The starting design was a 126-residue nanobody modelled against an SCP2 sterol-binding domain-containing protein from Glycomycetaceae. It sat across two helices of the target and the strand between them.

Target sequence: MATVAECRQILEKMVGSADSKVEKYEGLKDFKRSLVCDITDLGVSFRGVIDDGRFSNLDEGDDPDAEVRMSIASDDLVKVKKKELSPAKALLTGKVKIKASVKDLNRLRKALKVD

Starting nanobody, numbered sequentially along the chain: QVQLVESGGGLVQAGGSLRLSCAASGRTDVFFGNGWFRQAPGKEREIVGAIFEFTGGTYYADSVRGRVTISRDYAQNTVYLQMNSLKPEDTAVYYCAALGPPQDPDDDRAILSFYWGQGTQVTVSS

Folding the sequences together gives this model.
């Protein structure tokens, strides 16, 4: 079980910036949505904006009207950061859950191919 | 509209082999991937393995690693689970699953979730 601080740090490093070295998901260009990430085992949520494949404006808390909602356990989030668990594998094993419009889910489906 | 139909279950002796089939119909072009799950009496449903839609990459649970293979026939829209060296503890109802959005393309709050087949019984005798 990772800490809330570790999860925040991981998510903040996914925030888009001029210094980002993380490969963007190409299928998410011009994709700007409000987003919540629930850390299921810690009972906390992070909210922000995904913009051009980057997560920004990170804040702790819920946004019930978020356009995209994801959930993941803290240990699995660490594995994703360490590239020990790919996003596609996480979805197919049920470790990550996603709620969004059908159009947005198709955008995300195509983005997983890049990995 | 999405329908998954499993077949190929039955009774087999320990050490034997069995191939399960999952025929898919409907809007299958939106799937993220397919999986096989199983549920033994009195136990929770557990993943057996999965195949990713675009890469063809596979995942297998540790309990079956080395004994099962998932494959796909795109022409027949069918996913297979080949099981070898079967053990009595493999006895379960086996379910085909596909991960995808609901059928309504205009739904703006869809939950990415599994579509399930009806299941097929596999019984491994000692």
């Amino acid at each position: 079980m990772a800490t809330v601080a570790e999860c925040r740090q991981i998510l903040e490093k996914m925030v888009g910036s001029a210094d980002s070295k993380v490969e963007k998901y190409e299928g998410l260009k011009d994709f700007k949505r409000s987003l919540v990430c629930d850390i299921t085992d810690l009972g906390v949520s992070f909210r922000g904006v995904i913009d051009d494949g980057r997560f920004s404006n990170l804040d702790e808390g819920d946004d019930p009207d978020a356009e995209v909602r994801m959930s993941i356990a803290s240990d699995d989030l660490v594995k994703v950061k360490k590239k020990e668990l790919s996003p596609a594998k996480a979805l197919l094993t049920g470790k990550v859950k996603i709620k969004a419009s059908v159009k947005d889910l198709n955008r995300l489906r195509k983005a997983l191919k890049v990995d | 509209q999405v329908q998954l139909v499993e077949s190929g279950g039955g009774l087999v002796q320990a050490g034997g082999s069995l191939r399960l089939s999952c025929a898919a119909s409907g809007r299958t072009d939106v799937f993220f991937g397919n999986g096989w799950f199983r549920q033994a009496p009195g136990k929770e449903r557990e993943i057996v393995g999965a195949i990713f839609e675009f890469t063809g990459g596979t995942y297998y649970a540790d309990s079956v690693r080395g004994r099962v293979t998932i494959s796909r026939d795109y022409a027949q829209n069918t996913v297979y689970l080949q099981m070898n060296s079967l053990k009595p503890e493999d006895t379960a109802v086996y379910y085909c699953a596909a991960l995808g959005p609901p059928q309504d393309p205009d739904d703006d709050r869809a939950i990415l979730s599994f579509y399930w087949g009806q299941g097929t019984q596999v019984t491994v005798s000692s």

CDR3 ran alongside the strand, with binder Asp107, Ala110 and Leu112 making backbone hydrogen bonds to target Val102, Ala100 and Ile98, respectively. On the helices, binder Phe32 lay against target Leu91, Arg109 and Leu112, and binder Phe52 against target Ala88, Lys89 and Leu92. All structures and binding effects here were predicted by computation, not measured.

## Mutant 1: F52Q and L112V

In CDR2, Phe52 covered target Ala88, Lys89 and Leu92, while binder Leu112 rested on target Ile98 and Leu105. Replacing them with glutamine and valine produced a mutant that ranked lower. Gln52 lost target Lys89, and Val112 kept its backbone bond but no longer packed against target Ile98. Reduced nonpolar contact at either site could have been responsible.

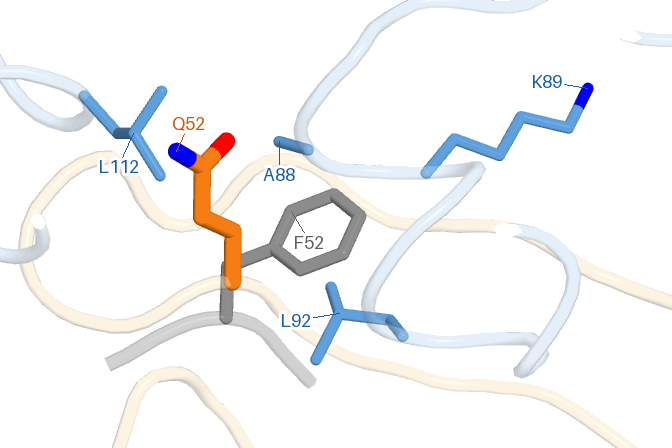
F52Q beside target Ala88, Lys89, Leu92 and Leu112, with the old side chain gray, the new one orange and target residues blue. Throughout, dashed lines are the polar contacts of just the one model drawn; only those that persist from model to model count as bonds in the text.

## Mutant 2: V30Q and F32Y

Both substitutions fell in CDR1, where Val30 grazed target Arg109 and Phe32 met target Leu91, Arg109 and Leu112. The pair was expected to reduce affinity sharply. No reliable pose emerged, so an unfavorable placement of polar groups near the leucines remained only a guess.

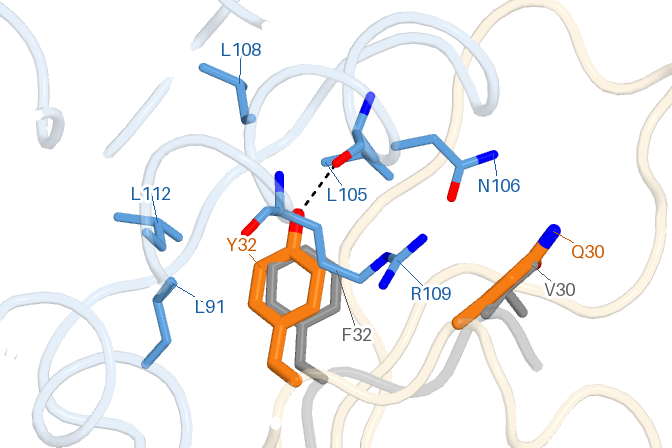
V30Q and F32Y with target Leu91, Leu105, Asn106, Leu108, Arg109 and Leu112.

## Mutant 3: L99W and P105I

In CDR3, Leu99 contacted target Leu91 and Leu92, and Pro105 only brushed target Val102. With tryptophan and isoleucine there, the design ranked far lower and could not be placed with confidence. The indole may have been too bulky, or losing proline may have loosened the loop.

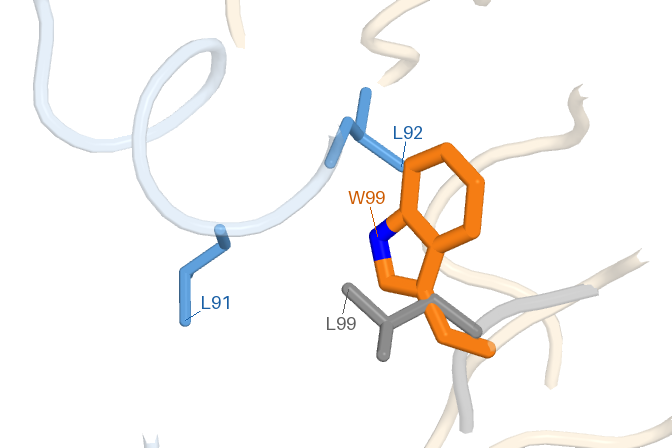
L99W laid onto the earlier design's pose, beside target Leu91 and Leu92.

## Mutant 4: G33A and A110G

This mutant added a methyl group at binder Gly33, which scarcely reached target Leu92, and removed one from binder Ala110, the backbone partner of target Ala100. It ranked higher and became the parent sequence.

Both positions kept their contacts, but their neighbors shifted. Binder Phe32 traded target Leu112 for Leu105, and binder Ile47 and Tyr59 gained target Leu92. Ile47 left target Thr93, and binder Phe54 left target Arg109. The benefit probably came from this reseating, which either substitution could have caused.

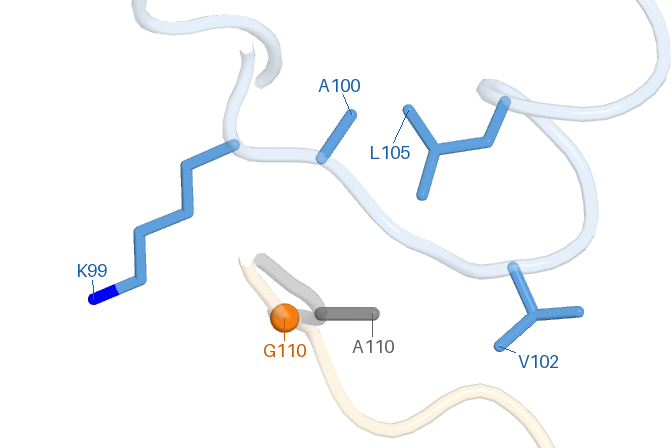
A110G with target Lys99, Ala100, Val102 and Leu105.

## Mutant 5: F32Y and F52Y

Each ring received a hydroxyl. In the new parent sequence, Phe32 touched target Leu105, Leu108 and Arg109, and Phe52 touched target Ala88, Leu92, Leu112 and Val114. A large reduction in affinity was predicted.

Tyr32 hydrogen-bonded to the backbone of target Arg109 but moved from Leu105 and Leu108 toward Leu91 and Leu112. Tyr52 retained only target Ala88. Burying a hydroxyl among nonpolar side chains is costly, and new hydrogen bonding apparently did not compensate.

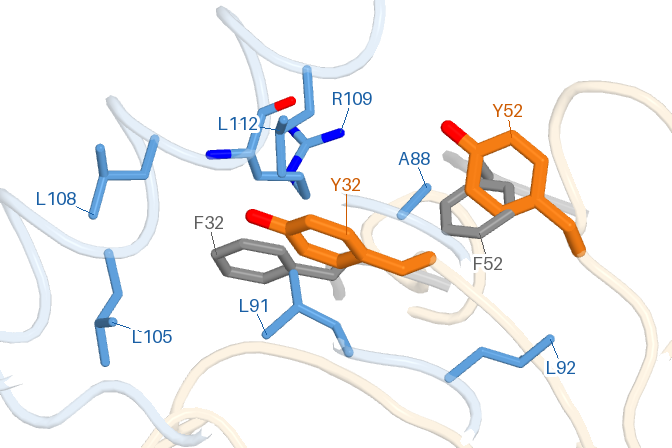
F32Y and F52Y among target Ala88, Leu91, Leu92, Leu105, Leu108, Arg109 and Leu112.

## Mutant 6: L99V and G110E

Binder Leu99, now against target Leu91, became valine, and Gly110, paired with target Ala100, became glutamate. The result ranked below the parent sequence. Val99 switched to target Leu92, packing around that leucine was reshuffled, and binder Phe32 lost target Leu108. Glu110 kept the backbone bond, though its side chain may have hindered close seating against the strand.

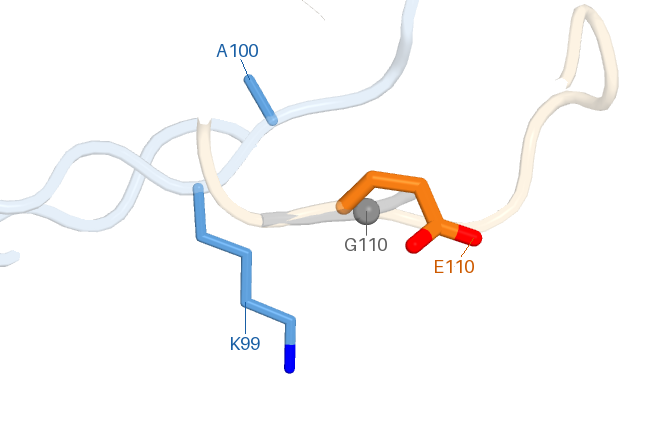
G110E beside target Lys99 and Ala100.

## Mutant 7: V30I and R109I

Isoleucine replaced both binder Val30, in marginal contact with target Arg109, and the binder's own Arg109. The latter had hydrogen-bonded to the backbone of target Ala66 and Glu67 and leaned on Glu67, Ala100 and Ser101. The combination was expected to enhance affinity, and both substitutions were carried forward.

Ile30 reached target Asn106, and Ile109 lay along target Lys99, Ala100 and Ser101. Binder Asp106 also gained backbone bonds to target Val102 and Lys103. A neutral, beta-branched residue plausibly suited strand pairing near these lysines better than arginine, although its contribution was not isolated.

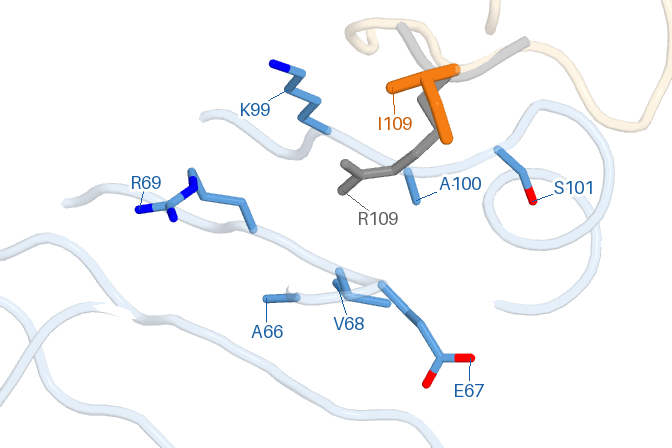
R109I with target Ala66, Glu67, Lys99, Ala100 and Ser101.

## Mutant 8: F32D and F52Y

Aspartate took the place of Phe32, which sat on target Leu105, Leu108 and Arg109, and tyrosine that of Phe52, on target Ala88, Leu92, Leu112 and Val114. This mutant ranked far lower, with no dependable binding geometry. A short carboxylate seemed a poor replacement for a ring among leucines, since it would shed water while filling little of the space.

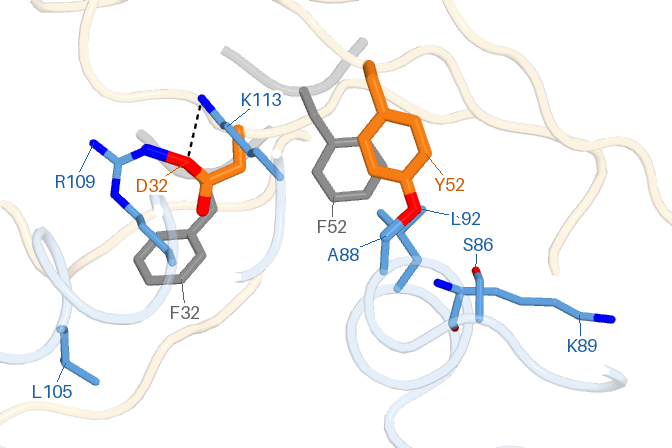
F32D and F52Y with target Ala88, Lys89, Leu92, Leu105 and Arg109.

## Mutant 9: F32D and P101M

Here F32D came with methionine at binder Pro101, whose ring rested on target Val102 and Leu105. Predicted affinity fell steeply, and the pose was uncertain. Both original residues had covered target Leu105, so the pair may have disturbed one hydrophobic patch from two sides.

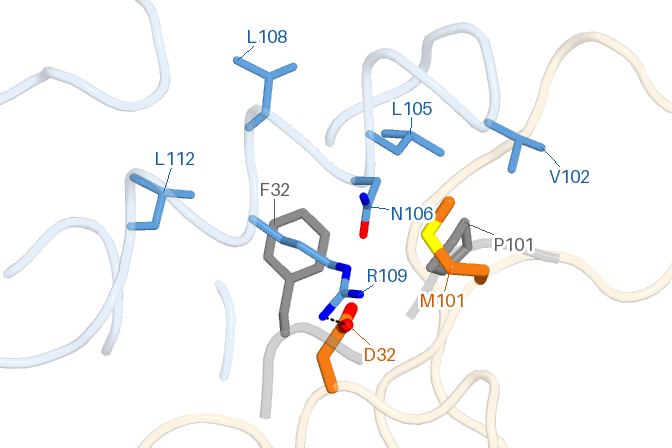
F32D and P101M near target Val102, Leu105, Asn106, Leu108 and Arg109.

## Mutant 10: F32D and P102V

F32D was next paired with valine at binder Pro102, which only skimmed target Val102 and Leu105. Again the design ranked far lower and lacked a credible pose. The same result with three different partners pointed to Asp32 as the likely common cause.

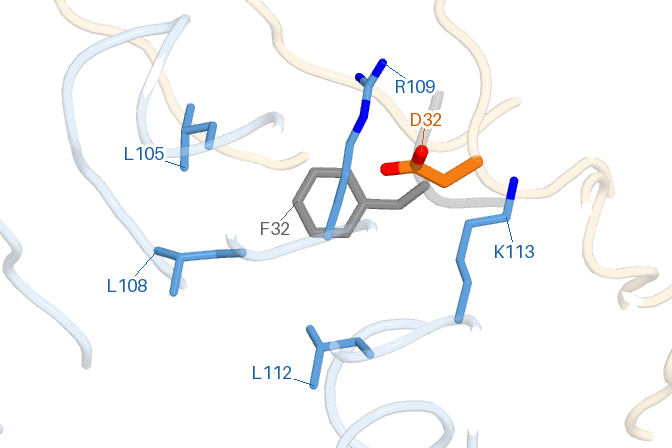
F32D with target Leu105, Leu108, Arg109, Leu112 and Lys113.

## Mutant 11: F52Y and P102V

These two substitutions were then combined with Phe32 intact, altering the ring over target Leu92 and the proline near target Val102. The mutant ranked lower. Tyr52 lost target Leu112, and binder Val102 made no lasting contact. Binder Ile30 also left target Asn106, and Asp106 lost its backbone bonds to target Val102 and Lys103. These losses could account for the decline, and its smaller size further implicated Asp32 in the preceding mutants.

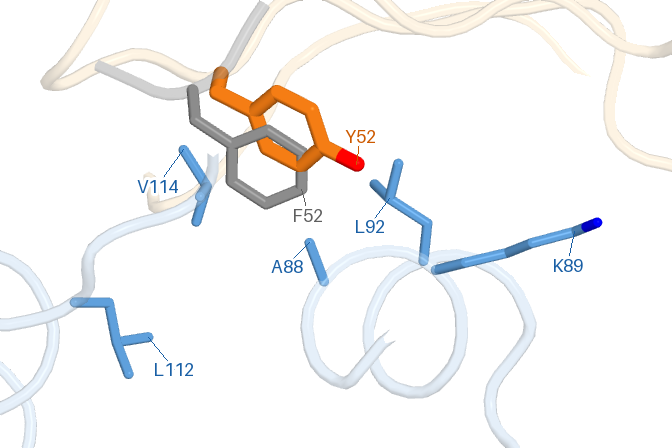
F52Y against target Ala88, Lys89, Leu92, Leu112 and Val114.

## Mutant 12: D108Y and G110N

Binder Asp108 and Gly110 were the backbone partners of target Val102 and Ala100. Changing them to tyrosine and asparagine was expected to reduce affinity greatly. Asn110 held its bond, but Tyr108 paired with target Ser101 instead. Binder Ile30, Phe32 and Pro101 lost target Asn106, Leu108 and Leu105, respectively, suggesting that larger side chains along the strand had displaced the packing on the helix.

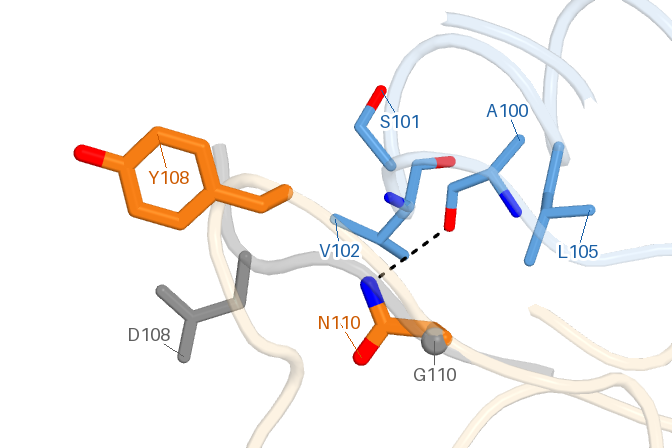
D108Y and G110N alongside target Ala100, Ser101, Val102 and Leu105.

## Mutant 13: F54Y and P105E

Binder Phe54, against target Lys110, became tyrosine, and Pro105, at the fringe of target Val102, became glutamate. The ranking was essentially unchanged, and the parent sequence was retained. Tyr54 added contact with target Arg109, while Glu105 stayed peripheral. Both positions were probably exposed enough to keep polar groups hydrated.

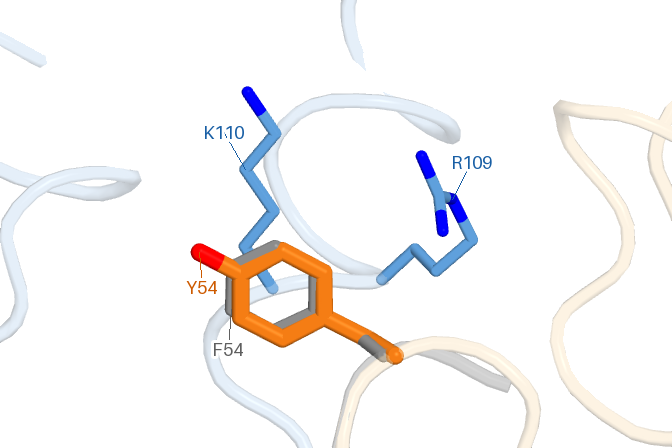
F54Y beside target Arg109 and Lys110.

## Mutant 14: D29Y and L112I

The backbone of binder Asp29 hydrogen-bonded to target Arg109, and binder Leu112 met target Ile98 through both backbone and side chain. With tyrosine and isoleucine substituted, the mutant ranked far lower. There was no trustworthy pose to explain why. As in L112V, branching close to the backbone may have fitted poorly, but losing the acidic residue near target Arg109 could also have mattered.

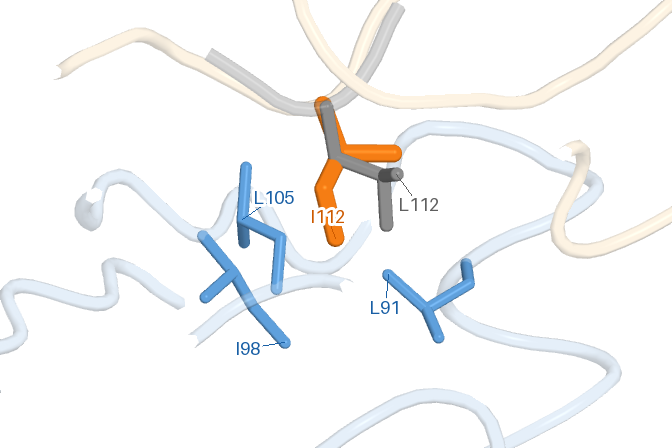
L112I with target Leu91, Ile98 and Leu105.

## Mutant 15: F32W and I111M

Tryptophan replaced Phe32 over target Leu105, Leu108 and Arg109, and methionine replaced binder Ile111, which touched target Lys99. Affinity was expected to improve, and this became the parent sequence.

Trp32 kept those contacts, added target Leu91 and Ile98, and hydrogen-bonded to the backbone of Leu105. Met111 stretched along target Lys97, Ile98 and Lys99, and the backbone of binder Phe31 gained a bond to target Arg109. The indole seemed well suited because it bridged both helices and the strand, donating a hydrogen bond without giving up packing. The flexible methionine may have shared the credit.

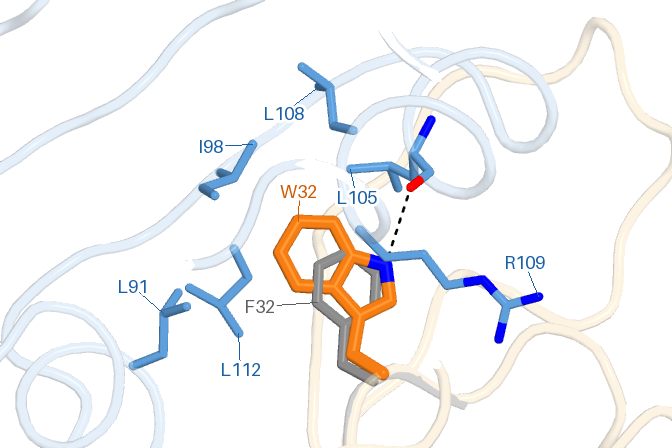
F32W among target Leu91, Ile98, Leu105, Leu108, Arg109 and Leu112.

## Mutant 16: W32D and S113Q

That bridging tryptophan became aspartate, while binder Ser113, which had no persistent target contact, became glutamine. The mutant ranked far below the parent sequence, and its placement was unresolved. In keeping with the other Asp32 mutants, exchanging a large ring for a charge was the likelier cause.

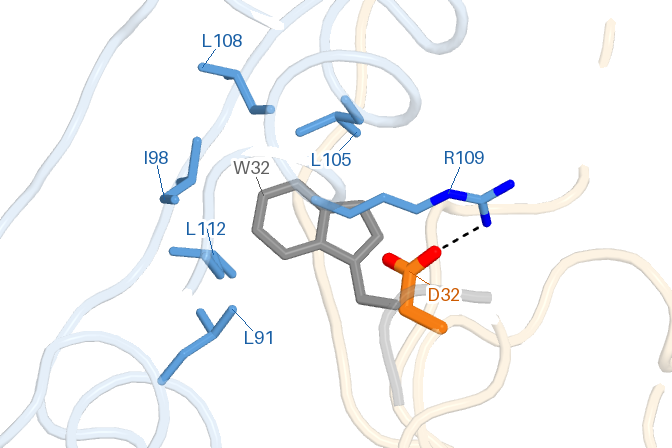
W32D among target Leu91, Ile98, Leu105, Leu108, Arg109 and Leu112.

## Mutant 17: D29Y and P101M

Binder Asp29 still bonded through its backbone to target Arg109, and Pro101 still covered target Val102 and Leu105. Tyrosine and methionine at these positions were expected to reduce affinity. Tyr29 made no stable contact, and Met101 shifted to target Leu105 and Asn106. Despite some new packing elsewhere, binder Trp32 lost its hydrogen bond, and Ile109 and Met111 lost target Ser101 and Lys97, suggesting a poorer fit across both loops.

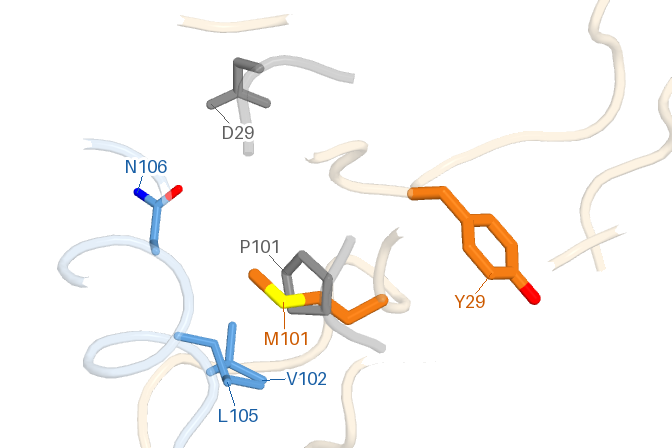
D29Y and P101M with target Val102, Leu105 and Asn106.

## The final design and the target's preferences

Mutant 15 was the best design and ranked far higher than the start. It carried V30I, F32W, G33A, R109I, A110G and I111M.

Final sequence: QVQLVESGGGLVQAGGSLRLSCAASGRTDIFWANGWFRQAPGKEREIVGAIFEFTGGTYYADSVRGRVTISRDYAQNTVYLQMNSLKPEDTAVYYCAALGPPQDPDDDIGMLSFYWGQGTQVTVSS

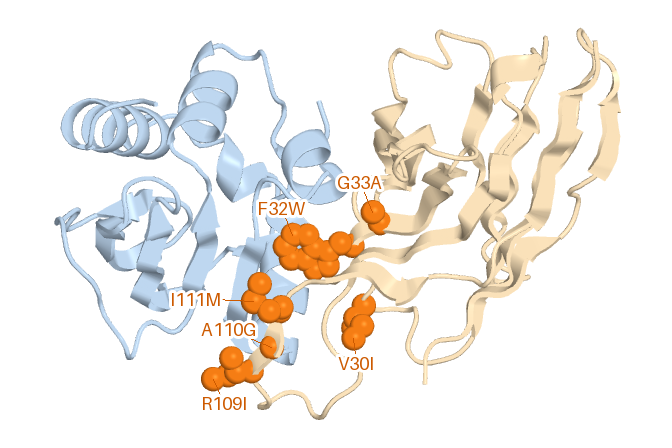
The final complex, with the target pale blue, the binder pale orange and side chains that differ from the start as orange spheres.

The predictions favored hydrophobic packing on the target's helices combined with backbone pairing along its strand. Binder position 32 called for a large, mostly nonpolar ring, with tryptophan reaching target Leu91, Ile98, Leu105 and Leu108. Phenylalanine was preferred at 52, where it joined binder Ile47, Ala50, Tyr59 and Phe114 around target Leu92.

In CDR3, the backbones of Asp106, Asp108, Gly110 and Leu112 held the target from Ile98 to Lys103. The favored arrangement had glycine at 110, leucine at 112, and nonpolar side chains at 109 and 111 lying along target Lys99. It also had isoleucine at 30 and alanine at 33, and retained Asp29, Leu99 and Pro101.

The clearest thing to avoid was aspartate at 32. Designs with tyrosine at 32 or 52, glutamine at 52, larger polar residues at 110 or beta-branched ones at 112 also ranked lower, whereas positions 54 and 105 tolerated added polarity. Because substitutions always came in pairs, each single-position preference remained an inference.